# Side-chain swaps in a minibinder against a putative pre-16S rRNA nuclease

The target was the putative pre-16S rRNA nuclease from the Parcubacteria group.

Target sequence: MKYLGIDYGTKRVGLAVVPEGGTMAFPLYVIVNSSSLVDDIVAICAKERVSTIVIGNSLNNSNEPNPLMKKVIPFADALKDKTGLPIEFMNEAFSSREAMHLQGDNAMNDASAAAIVLQSYLDSIQPDFFESLDDE

Starting binder: PEKIRKLIYEIIEFVKEHPETAPHLIMQVEFIQNLIVRKRPEPNGEKAKEAFEEFKKEEKITAEVVISALEQFLKLL

The predicted pose of the binder on its target:
């Protein structure tokens, strides 16, 4: 399975991938959030042979609405319609310790933020690999 | 050290496929250095730190620079 992670921003969108058979998420691209955003990501999914899309959810367990999600939901629906791929959401509040360590300081770009989201998702479904790195 | 080696090869394979991403992989290289520092005896940890500092001093981070640093890390496992 090959995963594409997306950190949706109103001006820029960060993209990351987990290669097929891989355990580590990599920052890939930062693209402009323009009128062609969905088409650009559809083309990237085809080129990279993505099988699953993971979108970061900035909501935590708070009762307060996140205005960004009003834009993310139609964006996710359009991606699903055009790619036919499953769309998963990963709540950023549940980022794993290993995902934060793998990405270190997020000093450069939104692609590193996407890699953190994607790594946290991967760790949630395959937790044993990185936990065994901490064993002594 | 088998799991650390697997991570190193994942980075190498990715940067070979996407050489333009090399400047964005500094944190992944740093993660490997930190694993060696945590998991290996003191001389290997110091050598990993030195190799990472040399890597950071490169004016242009290319795929070849990333791979070279990771190959040095392989010798410290």
């Amino acid at each position: 399975m090959k995963y594409l992670g997306i950190d949706y921003g109103t001006k820029r969108v960060g993209l990351a991938v987990v290669p097929e058979g891989g355990t580590m998420a990599f920052p890939l691209y930062v693209i402009v959030n323009s009128s062609s955003l969905v088409d650009d990501i559809v083309a990237i999914c085809a080129k990279e042979r993505v099988s699953t899309i993971v979108i970061g959810n900035s909501l935590n367990n708070s009762n307060e609405p996140n205005p960004l999600m009003k834009k993310v939901i139609p964006f996710a629906d359009a991606l699903k319609d055009k790619t036919g791929l499953p769309i998963e959401f990963m709540n950023e509040a549940f980022s794993s310790r290993e995902a934060m360590h793998l990405q270190g300081d997020n000093a450069m770009n939104d692609a590193s933020a996407a890699a953190i989201v994607l790594q946290s998702y991967l760790d949630s479904i395959q937790p044993d690999f990185f936990e065994s790195l901490d064993d002594e | 050290p088998e799991k650390i080696r697997k991570l190193i090869y994942e980075i190498i394979e990715f940067v070979k496929e996407h050489p333009e991403t090399a400047p964005h992989l500094i944190m992944q290289v740093e993660f490997i250095q930190n694993l060696i520092v945590r998991k290996r005896p003191e001389p290997n940890g110091e050598k990993a730190k030195e190799a990472f500092e040399e890597f950071k001093k490169e004016e242009k981070i290319t795929a070849e620079v990333v791979i070279s640093a990771l190959e040095q890390f392989l010798k410290l496992l």

Every structure and outcome described here was predicted by a model, and none was checked in the laboratory.

Design 1. The swap Phe31Val shrank a residue on the binder's second helix that lay against target Met24, His101 and Leu102. It was predicted to be neutral, so the starting binder remained the parent, the best design so far and the basis for the next. Valine kept only the contact with target Met24, while binder Leu35 and Lys39 gained contacts with target Leu133. The aromatic ring was apparently dispensable in this setting.

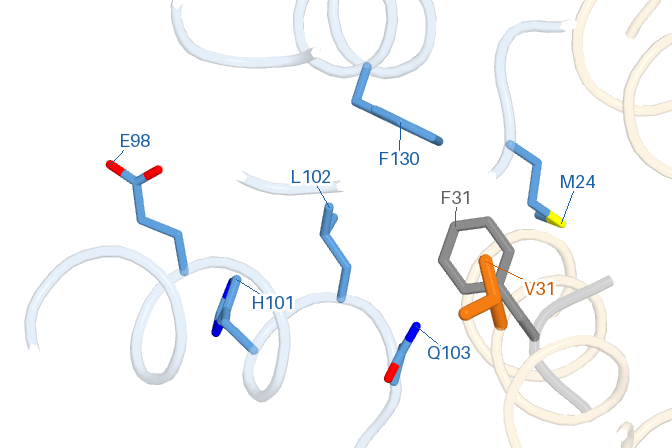
Phe31Val near target Met24, His101 and Leu102, with the old side chain in gray, the new one in orange and target residues in blue. Only one of the repeated predictions is pictured each time, with dashes for its possible hydrogen bonds; some don't hold up in repeat predictions, and the text doesn't count them.

Design 2. His24Met, also on the second helix, replaced a histidine that only grazed target Pro27 and Asn109. The design ranked higher and became the parent. The new methionine rested against target Pro27 and Leu28, and its flexible, nonpolar side chain probably suited this hydrophobic stretch of strand better than the polar ring had.

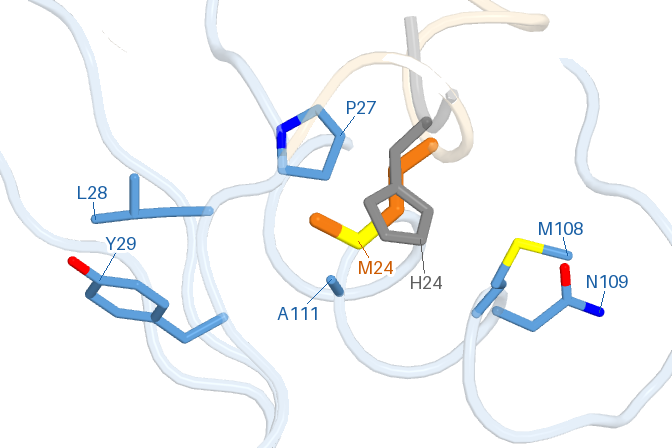
His24Met beside target Pro27, Leu28 and Asn109.

Design 3. Phe14Ile on the first helix was paired with His18Tyr in the following loop. The phenylalanine had touched target Val17, Phe26 and Leu28, and the histidine target Leu28. The calculation disfavored the pair. Isoleucine met target Pro19 and Phe26 but gave up Val17 and Leu28, while tyrosine kept target Leu28 and hydrogen-bonded to Glu48. Poorer coverage of the hydrophobic strands may have outweighed that bond, although neither swap was tested alone.

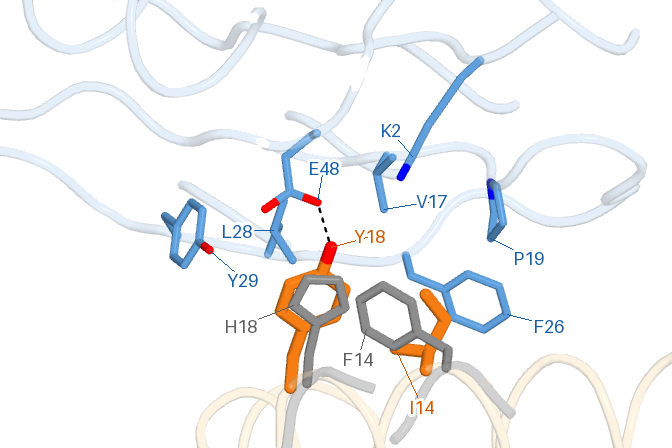
Phe14Ile and His18Tyr with target Val17, Pro19, Phe26, Leu28 and Glu48.

Design 4. Ile11Trp enlarged a first-helix residue seated against target Met24 and Phe26, and Glu20Val replaced a second-helix residue that brushed target Tyr29. This design ranked far lower than the parent. The model could not place it reliably on the target, so no new contacts could be assigned. Crowding by the bulky tryptophan was a plausible cause, but the valine could also have contributed.

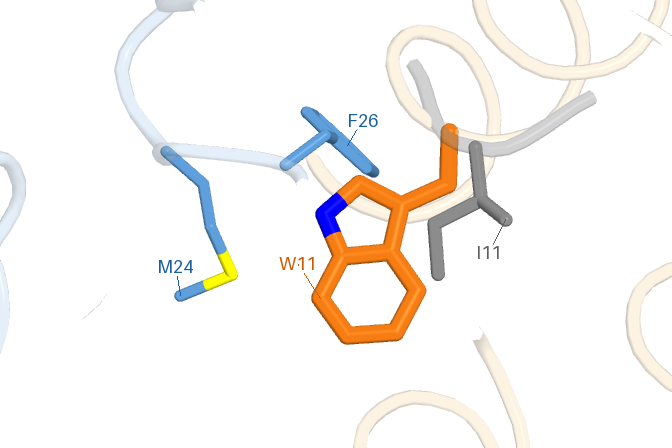
Ile11Trp with target Met24 and Phe26.

Design 5. Glu13Asp shortened an acidic side chain on the first helix that had no persistent contact with the target. The ranking hardly moved, and the parent was retained. Aspartate likewise found no partner on the target, so a swap that preserved the charge presumably had little to disturb.

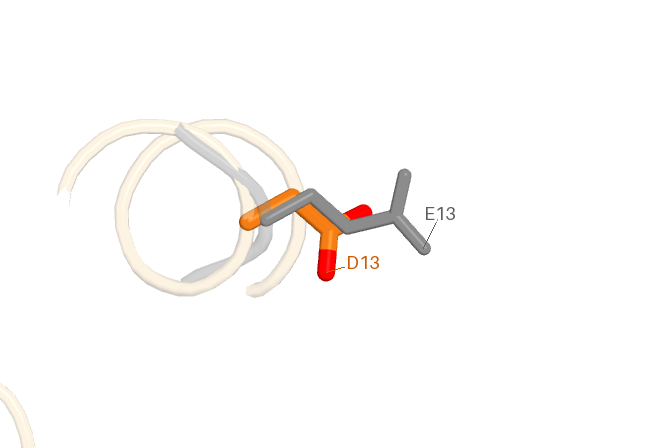
Glu13Asp, with no target residue near enough to be shown.

Design 6. Glu10Leu and Phe14Trp altered successive turns of the first helix. The glutamate had lain against target Gly22 and Thr23, hydrogen-bonding to the Thr23 side chain and the backbone of Thr23 and Met24. The phenylalanine had covered target Val17, Phe26 and Leu28. Together the swaps were predicted to be strongly deleterious. Tryptophan kept the old ring's partners and added target Pro19, but leucine only skimmed target Thr23 and Phe26. Because a leucine side chain cannot hydrogen-bond, losing the polar attachment to the target loop seemed the likelier cause, though a cost from tryptophan was not excluded.

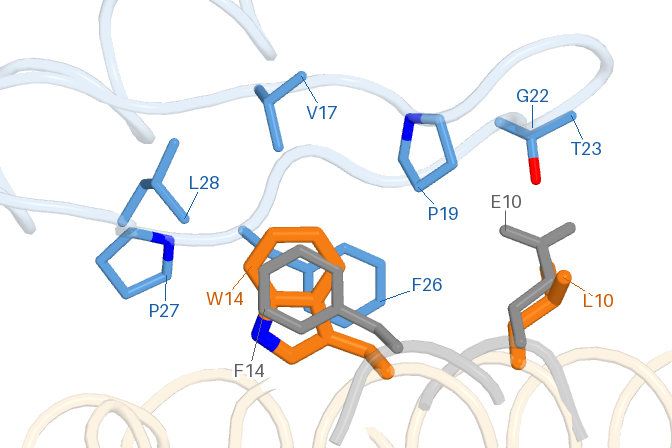
Glu10Leu and Phe14Trp among target Val17, Pro19, Thr23, Phe26 and Leu28.

Design 7. Lys6Thr and Ile11Tyr were made on the first helix, where the lysine had leaned on target Phe129 and the isoleucine on target Met24 and Phe26. The calculation strongly disfavored this design and gave no dependable arrangement of the complex. As in design 4, a large aromatic residue may not have fitted at binder position 11, although an accompanying swap again clouded the interpretation.

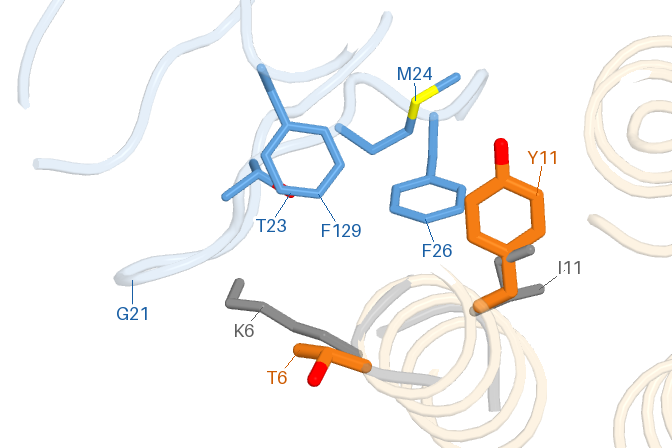
Lys6Thr and Ile11Tyr with target Met24, Phe26 and Phe129.

Design 8. Ile11Leu exchanged the isoleucine next to target Met24 and Phe26 for its isomer. The result ranked lower. Leucine touched target Phe26 but not Met24. Elsewhere, binder Lys6 lost target Phe129, and binder Gln28 lost a hydrogen bond to the backbone of target Ala25. Since the isomers are alike in size and hydrophobicity, the position of the branch probably mattered to the fit.

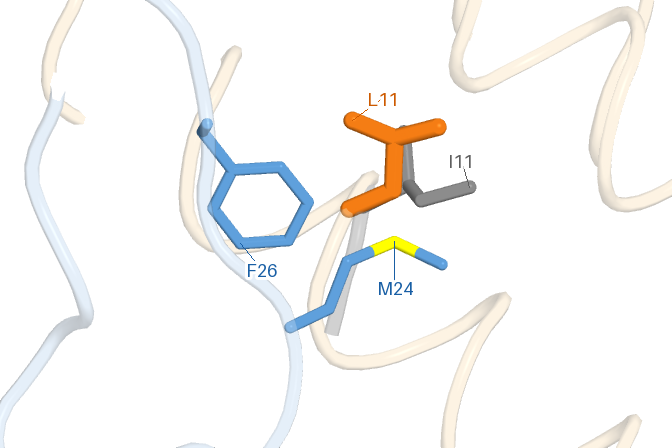
Ile11Leu beside target Met24 and Phe26.

Design 9. Glu10Trp replaced the glutamate bonded to target Thr23 and Met24, and Phe14Glu replaced the ring lying over target Val17, Phe26 and Leu28. The design fell far below the parent, and its position on the target was uncertain. In effect, the acidic and aromatic sites had traded chemistry. This probably deprived the target loop of its hydrogen-bond partner while presenting a charge to a nonpolar surface.

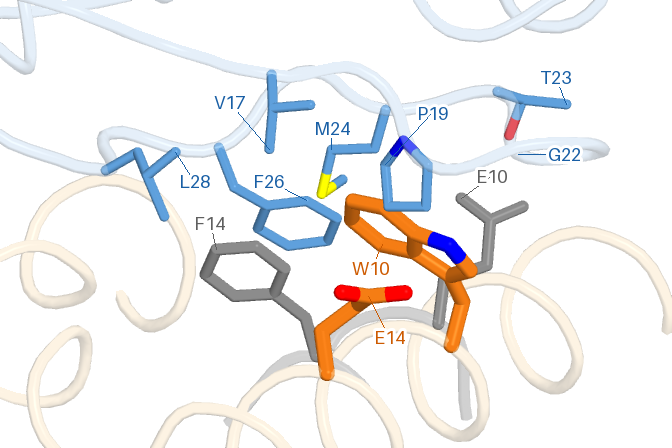
Glu10Trp and Phe14Glu, with the variant superimposed on the earlier design's pose, near target Val17, Thr23, Met24, Phe26 and Leu28.

Design 10. Leu7Phe changed a first-helix residue nestled among target Met24, Phe129 and Phe130, while Phe31Asn changed one that touched target Met24 and Phe130 in this parent. The combination was predicted to be deleterious. The new phenylalanine retained only target Met24, asparagine made no lasting contact, and binder Lys3 let go of target Phe129, Ser132 and Leu133. Either swap could have loosened the fit against this C-terminal part of the target, one by adding a rigid ring and the other by removing hydrophobic surface.

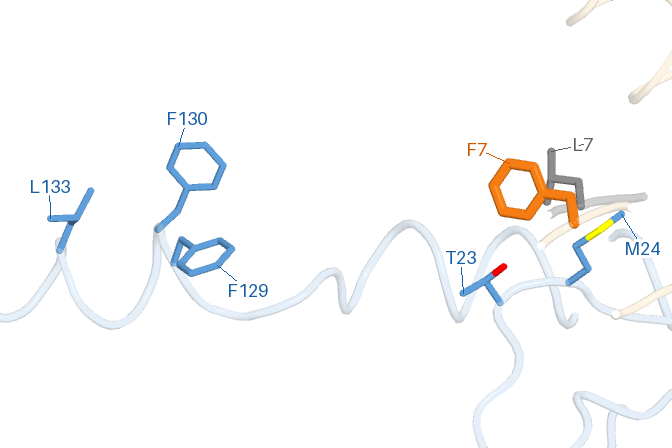
Leu7Phe with target Met24, Phe129, Phe130 and Leu133.

Design 11. Gln28Lys put a positive charge on the second helix, where glutamine had contacted target Met24 and Phe26 and hydrogen-bonded to the backbone of Ala25. The calculation neither favored nor disfavored it, and the parent stood. Lysine preserved the backbone bond and the contact with target Phe26, while contacts elsewhere were both gained and lost. Either long hydrogen-bond donor seemed able to serve here.

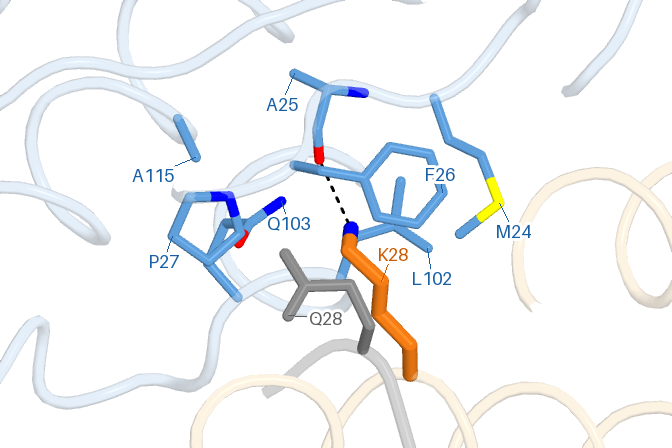
Gln28Lys near target Met24, Ala25 and Phe26.

Design 12. Met24Gly removed the binder side chain resting on target Pro27 and Leu28. Farther along the second helix, Lys39Leu replaced a lysine that had hydrogen-bonded to the backbone of target Leu133 and formed a salt bridge with Asp134. The pair was favored by the calculation, and both swaps passed into the new parent. The glycine backbone hydrogen-bonded to target Ser112, and leucine settled against target Leu133. Binder Thr21 also reached target Met108, binder Ile26 met target Gln103, and the backbone of binder Pro23 bonded to target Asn106. Glycine may have let the helix approach more closely, a benefit beyond what methionine's contacts offered, but the gain could not be assigned to either swap alone.

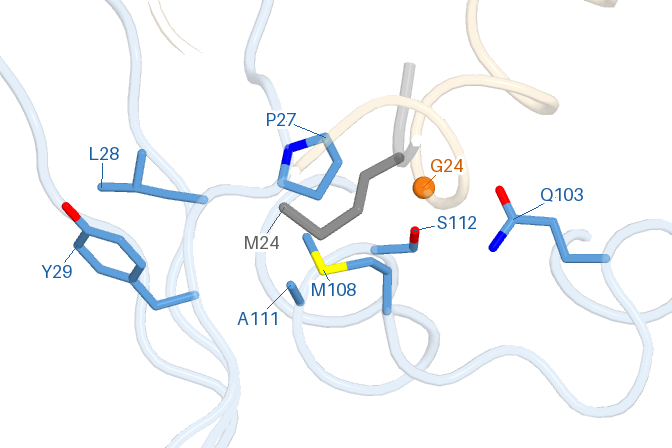
Met24Gly with target Pro27, Leu28, Gln103, Met108 and Ser112.

Design 13. Leu39Gly took away the side chain that now touched target Leu133. Compared with the new parent, the design ranked lower. Glycine did not engage the target, and binder Lys3 and Lys6 both lost target Phe129. Leucine's nonpolar contact thus appeared useful, though glycine's flexibility might also have destabilized the helix.

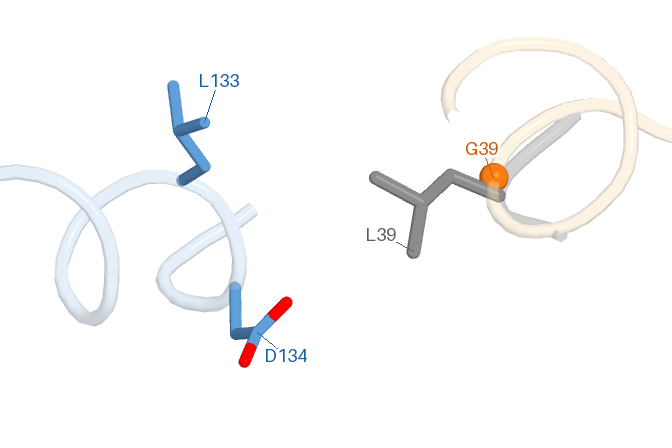
Leu39Gly beside target Leu133 and Asp134.

Design 14. Ile11Gly removed the branched side chain facing target Met24 and Phe26. This swap was disfavored. Only a faint contact with target Phe26 survived at that position, and neighboring binder Glu10 lost its hydrogen bonds to the side chain of target Thr23 and the backbone of target Met24. Isoleucine probably both filled a hydrophobic space and helped hold the glutamate in position.

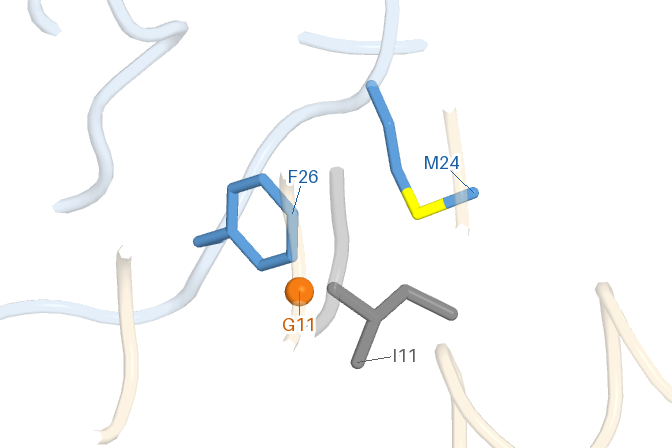
Ile11Gly with target Met24 and Phe26.

Design 15. Glu2Arg reversed a charge at the start of the first helix, where the glutamate's backbone had hydrogen-bonded to target Glu136. Predicted to be beneficial, the swap was carried into a new parent. Arginine formed no consistent contact with the target, so contacts did not explain the gain. Longer-range attraction to the acidic target tail, which includes Asp134 and Glu136, was one possibility.

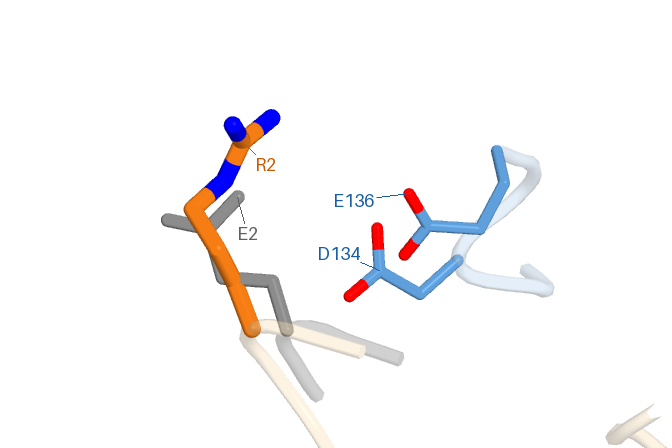
Glu2Arg with target Asp134 and Glu136.

Design 16. Leu7Trp enlarged the residue lying among target Met24, Phe129 and Phe130. It ranked much lower than the parent. Tryptophan kept target Met24 and Phe129, reached Leu133 and hydrogen-bonded to Thr23, but lost Phe130. Binder Lys3 also parted from target Phe129, and binder Glu10 sat less snugly against target Thr23. Consistent with design 10, an aromatic ring seemed too bulky here, disturbing nearby contacts even as it made its own.

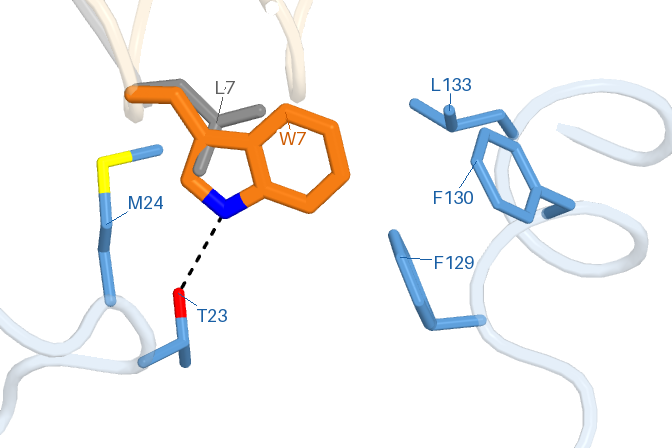
Leu7Trp among target Thr23, Met24, Phe129, Phe130 and Leu133.

Design 17. Phe14Ser removed the ring over target Val17, Phe26 and Leu28, and Met27Arg replaced a second-helix methionine touching target Met100, Gln103, Ser112 and Ile116. The pair was heavily disfavored. Serine retained only target Phe26. Arginine formed salt bridges with target Glu92 and Glu98, touched Ile116 and Gln119, and hydrogen-bonded to Ser120. Elsewhere, the binder lost contacts with target Leu28, Phe129 and Phe130. The new polar interactions apparently could not make up for the lost hydrophobic fit, although each swap's share remained unknown.

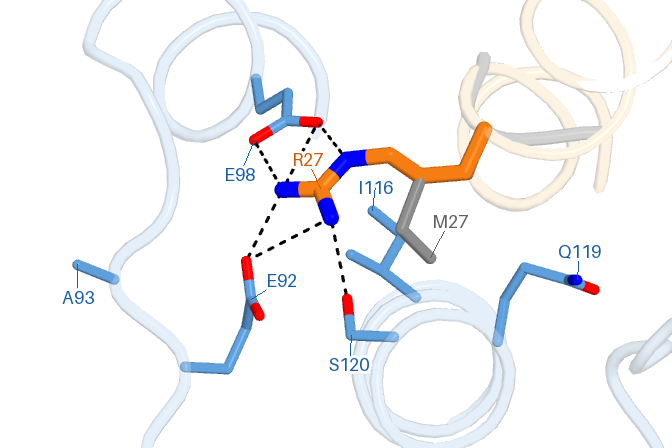
Met27Arg, with the old binder superimposed on the new pose, near target Glu92, Glu98, Ile116, Gln119 and Ser120.

The best overall was design 15, which ranked far higher than the starting binder. It carried Glu2Arg, His24Gly (by way of methionine) and Lys39Leu, and its interface was predicted with confidence.

Final binder: PRKIRKLIYEIIEFVKEHPETAPGLIMQVEFIQNLIVRLRPEPNGEKAKEAFEEFKKEEKITAEVVISALEQFLKLL

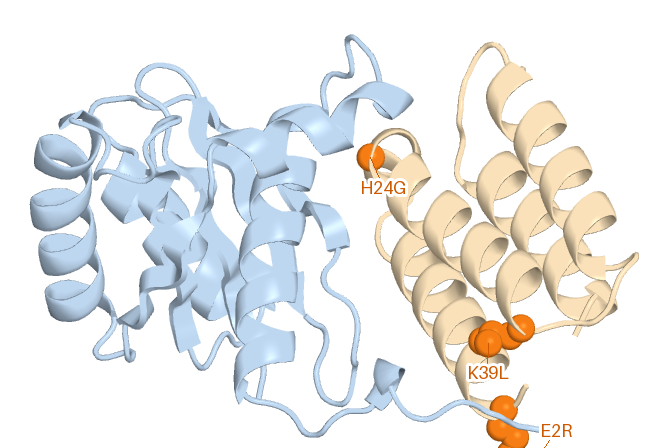
The whole final complex, with the target in pale blue, the binder in pale orange and the side chains that differ from the start as orange spheres.

Against this target, the predictions favored a first helix with closely fitted hydrophobic side chains: binder Leu7 against target Met24, Phe129 and Phe130, binder Ile11 against target Met24 and Phe26, and binder Phe14 across target Val17, Phe26 and Leu28. Beside them, binder Glu10 supplied hydrogen bonds to the target loop at Thr23 and Met24. Single swaps supported the choices at positions 7 and 11, whereas the evidence for positions 10 and 14 came only from paired swaps.

On the second helix, the favored arrangement combined glycine at position 24, close to target Ser112, with leucine at position 39 against target Leu133. It retained binder Met27 against the target's helices and a long hydrogen-bond donor at position 28 for the backbone of target Ala25. Arginine was preferred to glutamate at binder position 2, while aspartate at 13 and valine at 31 were tolerated.

The predictions argued against aromatic bulk at binder positions 7 and 11, leucine or glycine at 11, and glycine at 39. Every design that gave up binder Glu10 or Phe14 also ranked lower, even when it gained new contacts.